# A nanobody against a PqqD family chaperone, change by change

Our starting design is a nanobody of 118 residues, and its target is a lasso peptide biosynthesis PqqD family chaperone from Nocardiopsis alba. Nobody has measured binding here: every structure and every outcome is a computed prediction.

Target sequence: MEFIDDTSIISTETEDGIVLLDQRKGVYWHLNGTAAEILRSLREDGDRDVAVAEIRDRYGIDESRARNDVEDLIRSLESVGVLRR

Starting nanobody: QVQLVESGGGLVQAGGSLRLSCAASGSISNINVMGWYRQAPGKERELVAAIITSSGKTYYADSVKGRFTISRDNAKNTVYLQMNSLKPEDTAVYYCAATDEKTLEVYWGQGTQVTVSS

Predicted structure:
Amino acid sequence: MEFIDDTSIISTETEDGIVLLDQRKGVYWHLNGTAAEILRSLREDGDRDVAVAEIRDRYGIDESRARNDVEDLIRSLESVGVLRR
Amino acid sequence: QVQLVESGGGLVQAGGSLRLSCAASGSISNINVMGWYRQAPGKERELVAAIITSSGKTYYADSVKGRFTISRDNAKNTVYLQMNSLKPEDTAVYYCAATDEKTLEVYWGQGTQVTVSS
Repeated sequence: MEFIDDTSIISTETEDGIVLLDQRKGVYWHLNGTAAEILRSLREDGDRDVAVAEIRDRYGIDESRARNDVEDLIRSLESVGVLRR
Repeated sequence: QVQLVESGGGLVQAGGSLRLSCAASGSISNINVMGWYRQAPGKERELVAAIITSSGKTYYADSVKGRFTISRDNAKNTVYLQMNSLKPEDTAVYYCAATDEKTLEVYWGQGTQVTVSS
């Protein structure tokens, strides 16, 4: 899995989480809570297993739930062109 | 699975006001941003205003700051665009949009025409 370098989507930290902006389409998303933490982990380390471990530890949820949340967000990020493979 | 229904468009003279409404229904539990976009003939669709539904924080295009106000009715999953001091340059089809924080899906309304005559 890799972040796409020339994506039209930028991210910005805010007090309430992470805002994603598609600069070409002008579309905004707002990620908070677990979604924001997953994105931060993936950007820092680029590793889904690291993200799963961090989310599990931070929120005290079991590994299968943490893995589902991480995999779901990865699929969504791929679909909008932030991540590939 | 998310439906957006716009209303409130029409014909108005320059200097006048209109209020647009957008009601969201369906699977809306993860909709965390709603906003208004506009597209004039021959131009690309552009952001007008957006609101983060959880915090109420708002964003505006520079061309509408001070004239347009986005707001949300917490109980009705409805956003509004109050448009004051309208100019002919504001003439466009106005679209409501909503984004899902989980799936990152983007939902669009069908659009409502706003025409500002001089």

We number residues sequentially along each chain, without an antibody numbering scheme. The nanobody lies along a target strand running from Gly26 to Leu31. From CDR1, its Asn32 hydrogen-bonds to the target's His30, and its Val33 rests against the target's Tyr28, Trp29 and His30. CDR2 adds Ile52 beside that histidine, while framework residues Tyr37 and Leu47 meet the target's Gly26 and Tyr28, respectively. CDR3 follows the strand and reaches a neighbouring helix, placing Leu104 among the target's Trp29, Ser76, Leu77 and Val80.

Each trial alters the nanobody and is compared with the parent sequence, meaning the best design up to that point.

## 1. Glutamine in place of Glu101, tyrosine in place of Thr103

With the starting design as the baseline, these CDR3 changes greatly raise predicted affinity. The glutamate hydrogen-bonds to the backbone of the target's Asn32. Glutamine keeps that bond, engages the asparagine's side chain too, and leans on the target's Leu31. Position 103 bonds through its backbone to the target's Ser76, before and after. This trial alone cannot divide the credit, and both changes enter the parent sequence.

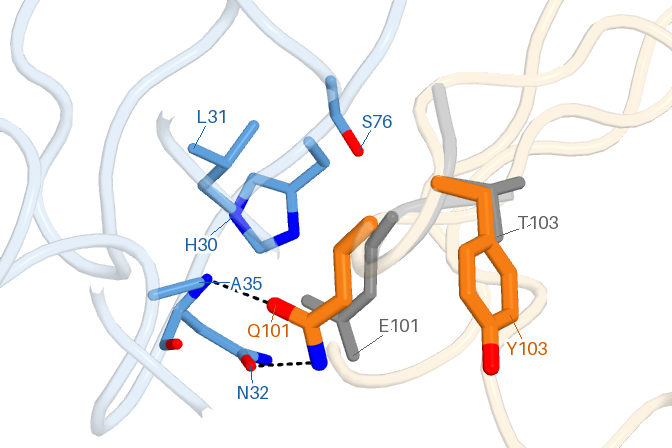
Gln101 and Tyr103 near the target's Leu31, Asn32 and Ser76, with old side chains gray, new ones orange and target residues blue. In every panel, a dashed line is a polar contact in that particular model; the text counts only contacts that most of the models share.

## 2. Glutamine in place of Asp100

This change is predicted to weaken binding severely. The aspartate only grazes the target's Trp29, yet with glutamine the complex cannot be placed reliably. Target contacts don't explain that; perhaps the short, charged side chain helps shape CDR3. We keep Asp100.

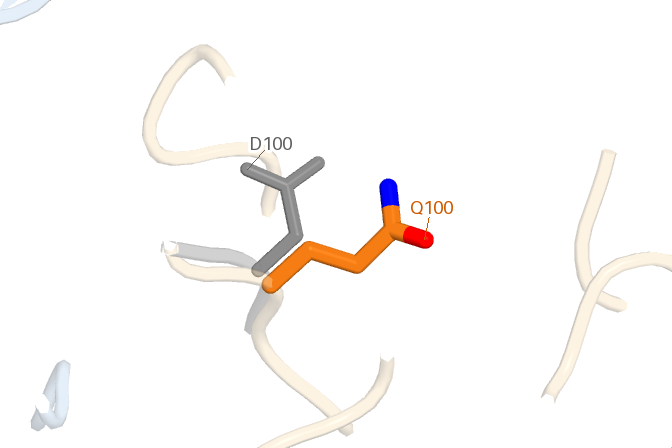
Glutamine in place of Asp100, with no target residue near enough to draw.

## 3. Leucine in place of Val33

What leucine here does to predicted binding is strengthen it. Both residues lie against the target's Tyr28, Trp29 and His30, but the longer leucine may fill that surface better. The binder's Asn32 trades a packing contact for a hydrogen bond with the target's His30 side chain, and its Tyr37 moves from the target's Gly26 to Tyr28. Leu33 joins the parent sequence.

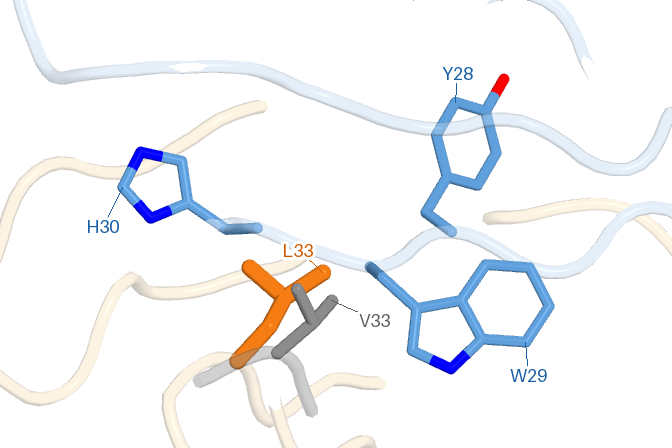
Leucine in place of Val33, beside the target's Tyr28, Trp29 and His30.

## 4. Glutamine in place of Ser54, tyrosine in place of Val106

For modelled binding, this pair is very harmful. In the parent sequence, Ser54 hydrogen-bonds to the target's Asn32 and Val106 sits against the target's Val27. The variant has no dependable binding position. Both replacements are bigger, so either might crowd the interface, and we take neither.

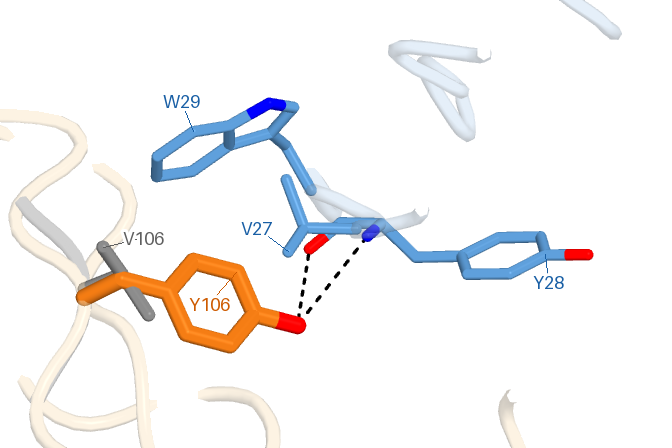
Tyrosine in place of Val106, with the target's Val27, Tyr28 and Trp29.

## 5. Isoleucine in place of Ser55

Relative to the parent sequence, this CDR2 change raises expected affinity. Serine hardly reaches the target's Asp16, whereas isoleucine settles against it. Even an aspartate has carbon atoms to lean on, and the added contact plausibly explains the gain. Ile55 is carried forward.

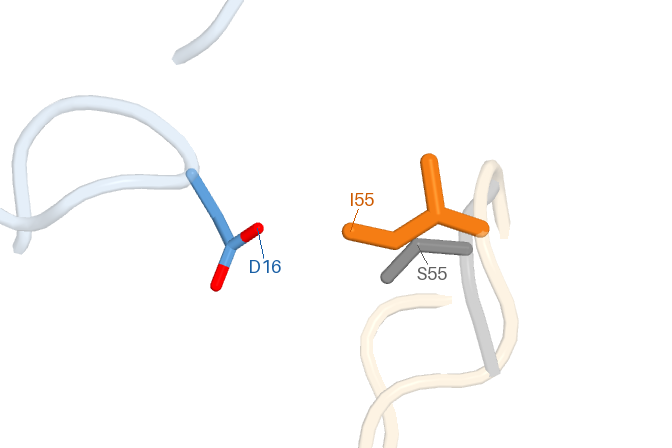
Isoleucine in place of Ser55, next to the target's Asp16.

## 6. Threonine in place of Tyr103

Restoring the original threonine sharply weakens predicted binding. The backbone hydrogen bond to the target's Ser76 fades to a marginal contact. Farther off, the binder's Leu33 loses the target's Trp29, and its Tyr37 loses the target's Val27. So tyrosine matters in its own right, perhaps by holding the loop in position, although threonine does manage that bond in the starting design. Tyr103 stays.

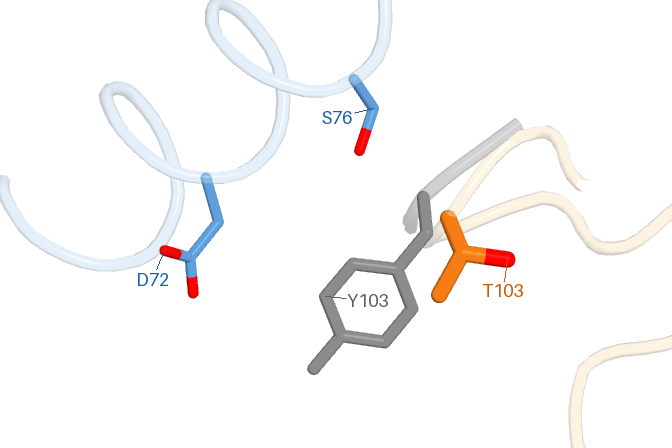
Threonine in place of Tyr103, near the target's Asp72 and Ser76.

## 7. Arginine in place of Thr99, asparagine in place of Asp100

Together, these changes weaken computed binding a great deal. Thr99 normally bonds to the backbone of the target's Tyr28 and touches its Trp29, which Asp100 just brushes. With both replaced, no convincing complex emerges. Arginine may be too long, or the aspartate may be missed, as trial 2 suggests. The parent sequence stands.

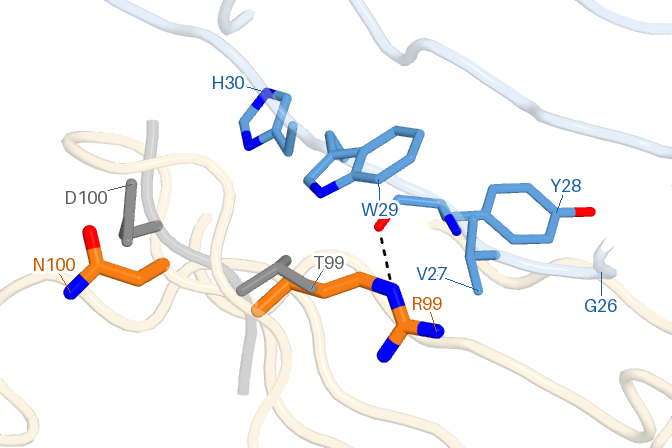
Arginine in place of Thr99 and asparagine in place of Asp100, along the target's Gly26 to His30.

## 8. Threonine in place of Ser54, isoleucine in place of Gln101

For predicted binding, these changes are highly damaging, and the docking becomes uncertain. Both original residues hydrogen-bond to the target's Asn32, and Gln101 also touches the target's Leu31 and Ala35. Isoleucine has no polar group to offer, while threonine keeps a hydroxyl but adds a branch. We cannot separate their effects, and both are dropped.

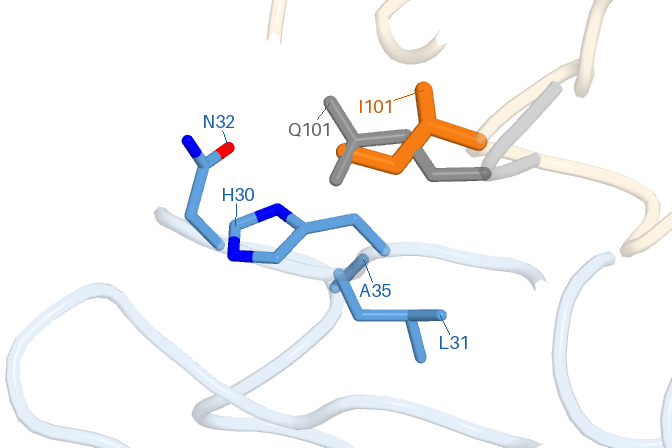
Isoleucine in place of Gln101, laid onto the parent's pose beside the target's Leu31, Asn32 and Ala35.

## 9. Valine in place of Leu104

Against the parent sequence, valine lowers predicted affinity dramatically. Leucine nestles among the target's Leu20, Trp29, Ser76, Leu77 and Val80, and its backbone bonds to that tryptophan. With valine, there is no trustworthy arrangement of the two proteins. It is also hydrophobic, but shorter and branched nearer the backbone, so it probably fails to fill the pocket. We keep leucine.

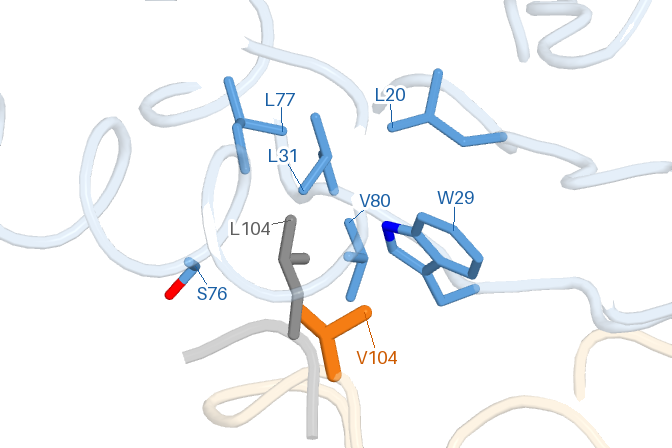
Valine in place of Leu104, among the target's Leu20, Trp29, Leu77 and Val80.

## 10. Tyrosine in place of Asn32, glutamine in place of Ile52

This pair is expected to weaken binding greatly. Both positions face the target's His30: the binder's Asn32 bonds to its backbone and side chain, and Ile52 rests against it. The variant finds no well-defined fit. A bulky ring replacing a small amide could be responsible, as could the loss of a nonpolar contact. Neither change is kept.

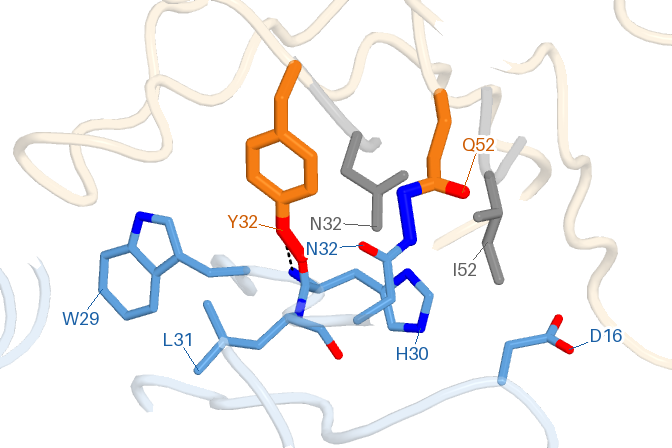
Tyrosine in place of the binder's Asn32 and glutamine in place of Ile52, around the target's His30.

## 11. Asparagine in place of Tyr103

What asparagine does to modelled binding is weaken it heavily. As with threonine, the backbone bond to the target's Ser76 dwindles to a faint touch. The binder's Lys57 also loses its salt bridge to the target's Glu15 and its contact with the target's Asp16. Small polar residues seem poor substitutes for the ring, though the contacts don't show exactly why. Tyrosine remains.

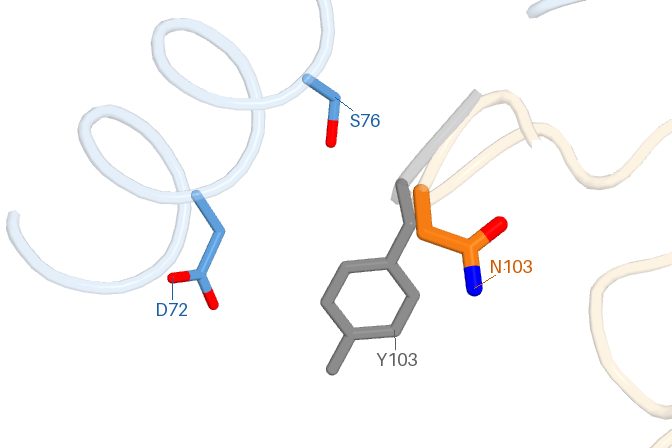
Asparagine in place of Tyr103, near the target's Asp72 and Ser76.

## 12. Glutamate in place of Gln101

For predicted binding, going back to glutamate is harmful. It still touches the target's Leu31 and bonds to the backbone of the target's Asn32, but it loses that asparagine's side chain and the target's Ala35. The two residues are nearly the same shape, which suggests an advantage for the neutral amide, able to donate as well as accept hydrogen bonds. We retain Gln101.

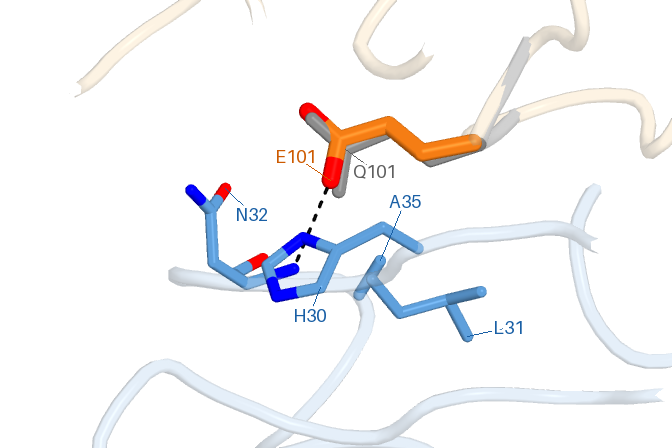
Glutamate in place of Gln101, beside the target's Leu31, Asn32 and Ala35.

## 13. Leucine in place of Ile52

Compared with the parent sequence, leucine lowers computed affinity. It still meets the target's His30, but the binder's Asn32 loses its bond to that side chain, and Leu33 loses touch with it. The binder's Ser54 also lets go of the target's Asn32. A new backbone bond from Glu105 to the target's Trp29 does not compensate. Isoleucine's branching apparently suits its neighbours better, and it stays.

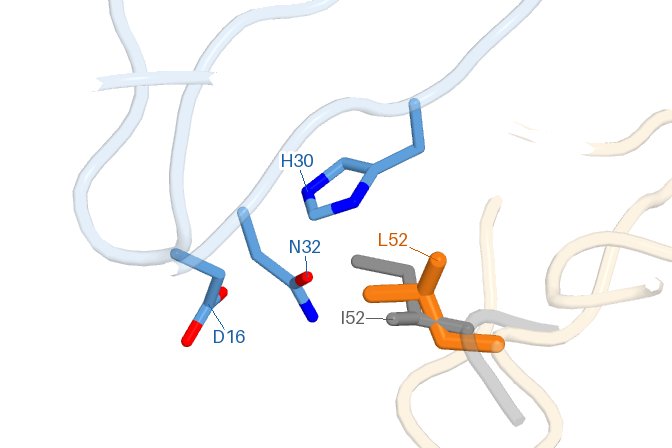
Leucine in place of Ile52, with the target's Asp16, His30 and Asn32.

## 14. Arginine in place of Gln101

Arginine here is predicted to weaken binding drastically. Where glutamine fits against the target's Leu31, Asn32 and Ala35, arginine leaves the whole placement in doubt. It can donate hydrogen bonds, but is probably too long for this spot, and either charge now looks less suitable than a neutral amide. The parent sequence is unchanged.

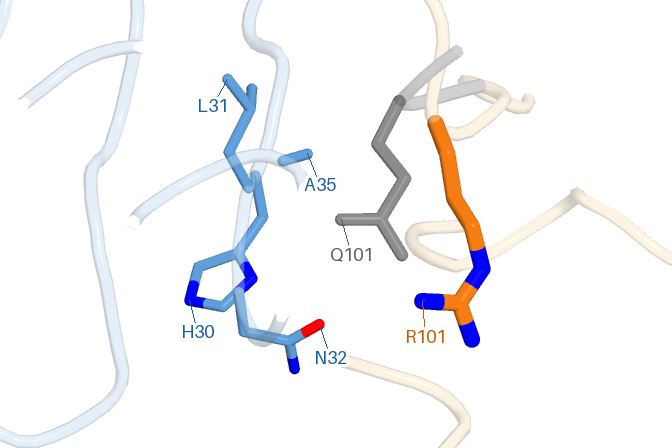
Arginine in place of Gln101, overlaid on the parent's pose near the target's Leu31, Asn32 and Ala35.

## 15. Arginine in place of Asn32

This CDR1 change weakens expected binding by a wide margin. Asparagine's hydrogen bonds to the target's His30 give way to simple contact, and arginine bonds instead to the target's Asn32. The nanobody shifts, and its Tyr37, Ser54 and Lys57 lose interactions with the target's Tyr28, Asn32 and Glu15, respectively. The long side chain seems to find a new partner at the expense of the overall fit. We keep asparagine.

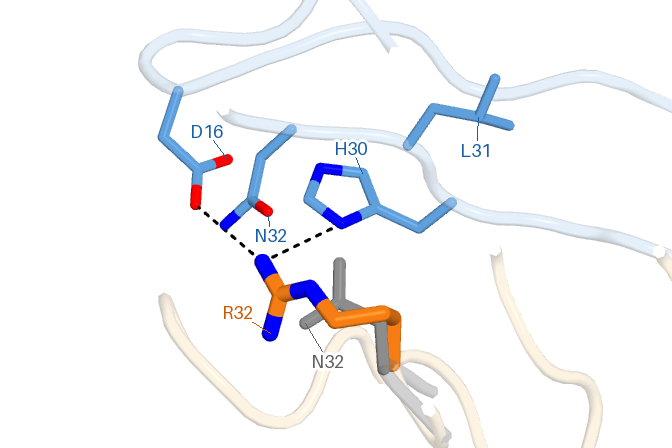
Arginine in place of the binder's Asn32, near the target's His30, Leu31 and Asn32.

## 16. Arginine in place of Lys102, glutamate in place of Leu104

For computed binding, this combination is very costly, leaving no credible bound arrangement. Lys102 normally forms a salt bridge with the target's Asp72 and a backbone bond to its Ser76. Arginine preserves that charge, whereas glutamate brings a charge to Leu104's largely hydrophobic pocket. Glutamate is the likelier cause, though neither is tested alone. Both are discarded.

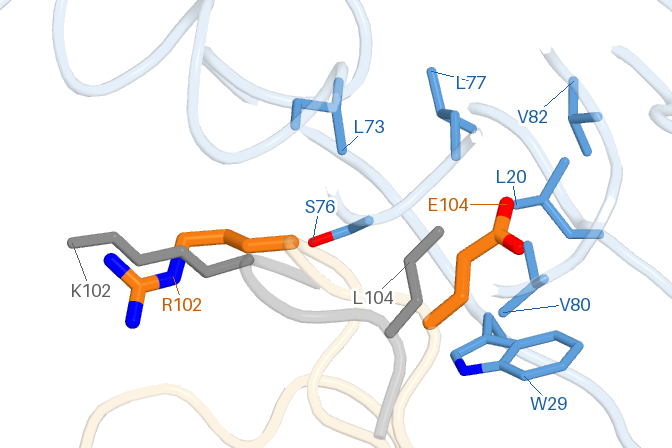
Glutamate in place of Leu104 and arginine in place of Lys102, laid onto the parent's pose by the target's Trp29, Ser76, Leu77 and Val80.

## 17. Tyrosine in place of Ile55

With the parent sequence as the baseline, tyrosine lowers predicted affinity. Both side chains lie against the target's Asp16, so the contacts don't explain the difference. Since isoleucine also outperforms serine, a medium-sized aliphatic group may fit best. Ile55 stays.

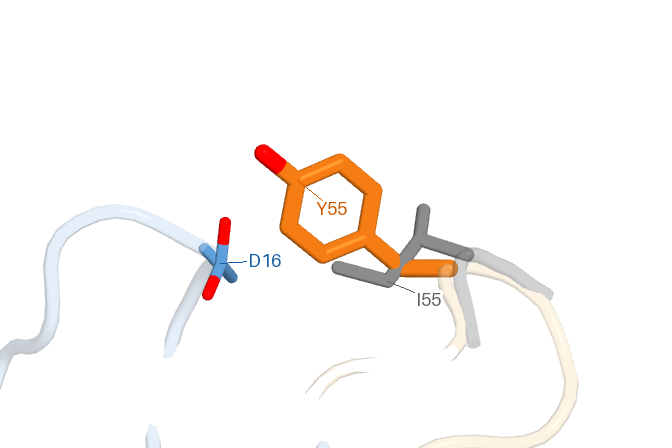
Tyrosine in place of Ile55, next to the target's Asp16.

## 18. Phenylalanine in place of Thr99

Phenylalanine strongly weakens modelled binding. Its ring spreads over the target's Val27, Tyr28 and Trp29, but threonine's hydrogen bond to the Tyr28 backbone is gone. The binder's Tyr37 loses that backbone too, bonding to the target's Gly26 instead, and Leu33 parts from the target's His30. Broader contact apparently cannot replace a small hydroxyl that secures the strand. We keep Thr99.

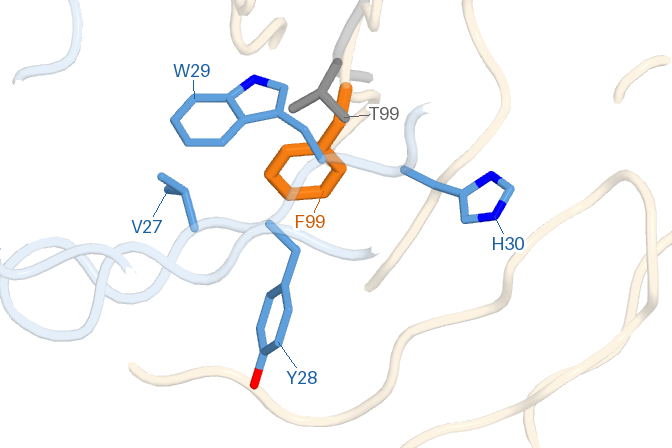
Phenylalanine in place of Thr99, against the target's Val27, Tyr28 and Trp29.

## 19. Isoleucine in place of Leu33, valine in place of Tyr59

What this pair does to predicted binding is weaken it. Ile33 touches the same target residues as leucine, Tyr28 to His30, while position 59 goes from skimming the target's Asp16 to no consistent contact. The binder's Tyr37 returns to the target's Gly26, and its Asn32 loses the bond to the target's His30 side chain. This reverses the rearrangement in trial 3, hinting that isoleucine behaves like valine at position 33, but Val59 may contribute. Neither is kept.

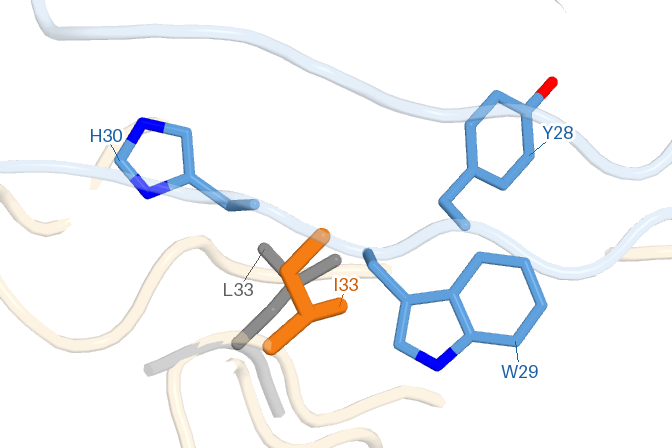
Isoleucine in place of Leu33, beside the target's Tyr28, Trp29 and His30.

## What this target wants

The best design is the parent sequence from trial 5, carrying Leu33, Ile55, Gln101 and Tyr103. It is predicted to bind far better than the starting design, and its interface is modelled with confidence.

Final nanobody: QVQLVESGGGLVQAGGSLRLSCAASGSISNINLMGWYRQAPGKERELVAAIITSIGKTYYADSVKGRFTISRDNAKNTVYLQMNSLKPEDTAVYYCAATDQKYLEVYWGQGTQVTVSS

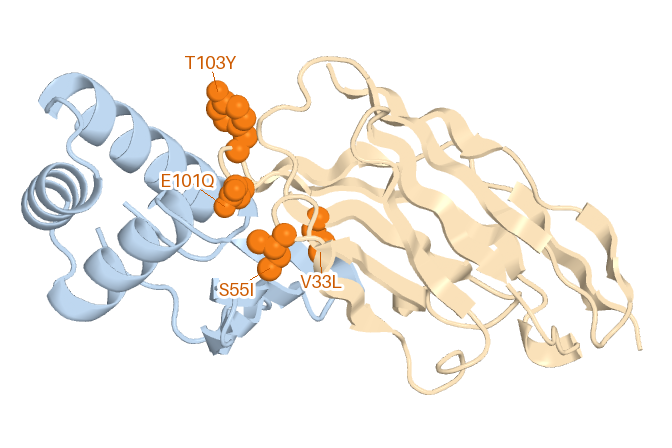
The final complex, with the target pale blue, the binder pale orange and the side chains that differ from the start as orange spheres.

The predictions favor a binder that follows the target's strand from Val27 to Leu31 with closely fitted side chains. The target's His30 is best met by a small amide at binder position 32, leucine at 33 and isoleucine at 52. The backbone of the target's Tyr28 takes hydrogen bonds from the hydroxyls of Thr99 and Tyr37.

In CDR3, the predictions favor leucine at 104 for the hydrophobic pocket between strand and helix, neutral glutamine at 101 facing the target's Asn32, and tyrosine at 103 near its Ser76. Asp100 is worth keeping despite its slight contact. Around the edges, isoleucine at 55 suits the target's Asp16. The binder's Lys57 pairs with the target's Glu15 and Asp16, and Lys102 with its Asp72, although neither lysine is tested alone.

What the predictions disfavor is bulk at 32, 55 or 99, charge at 101, small polar residues at 103, and a shorter side chain at 104. Even swaps within a chemical class, such as leucine in place of Ile52, can lower expected affinity, so this surface appears to need the right shape as well as the right chemistry.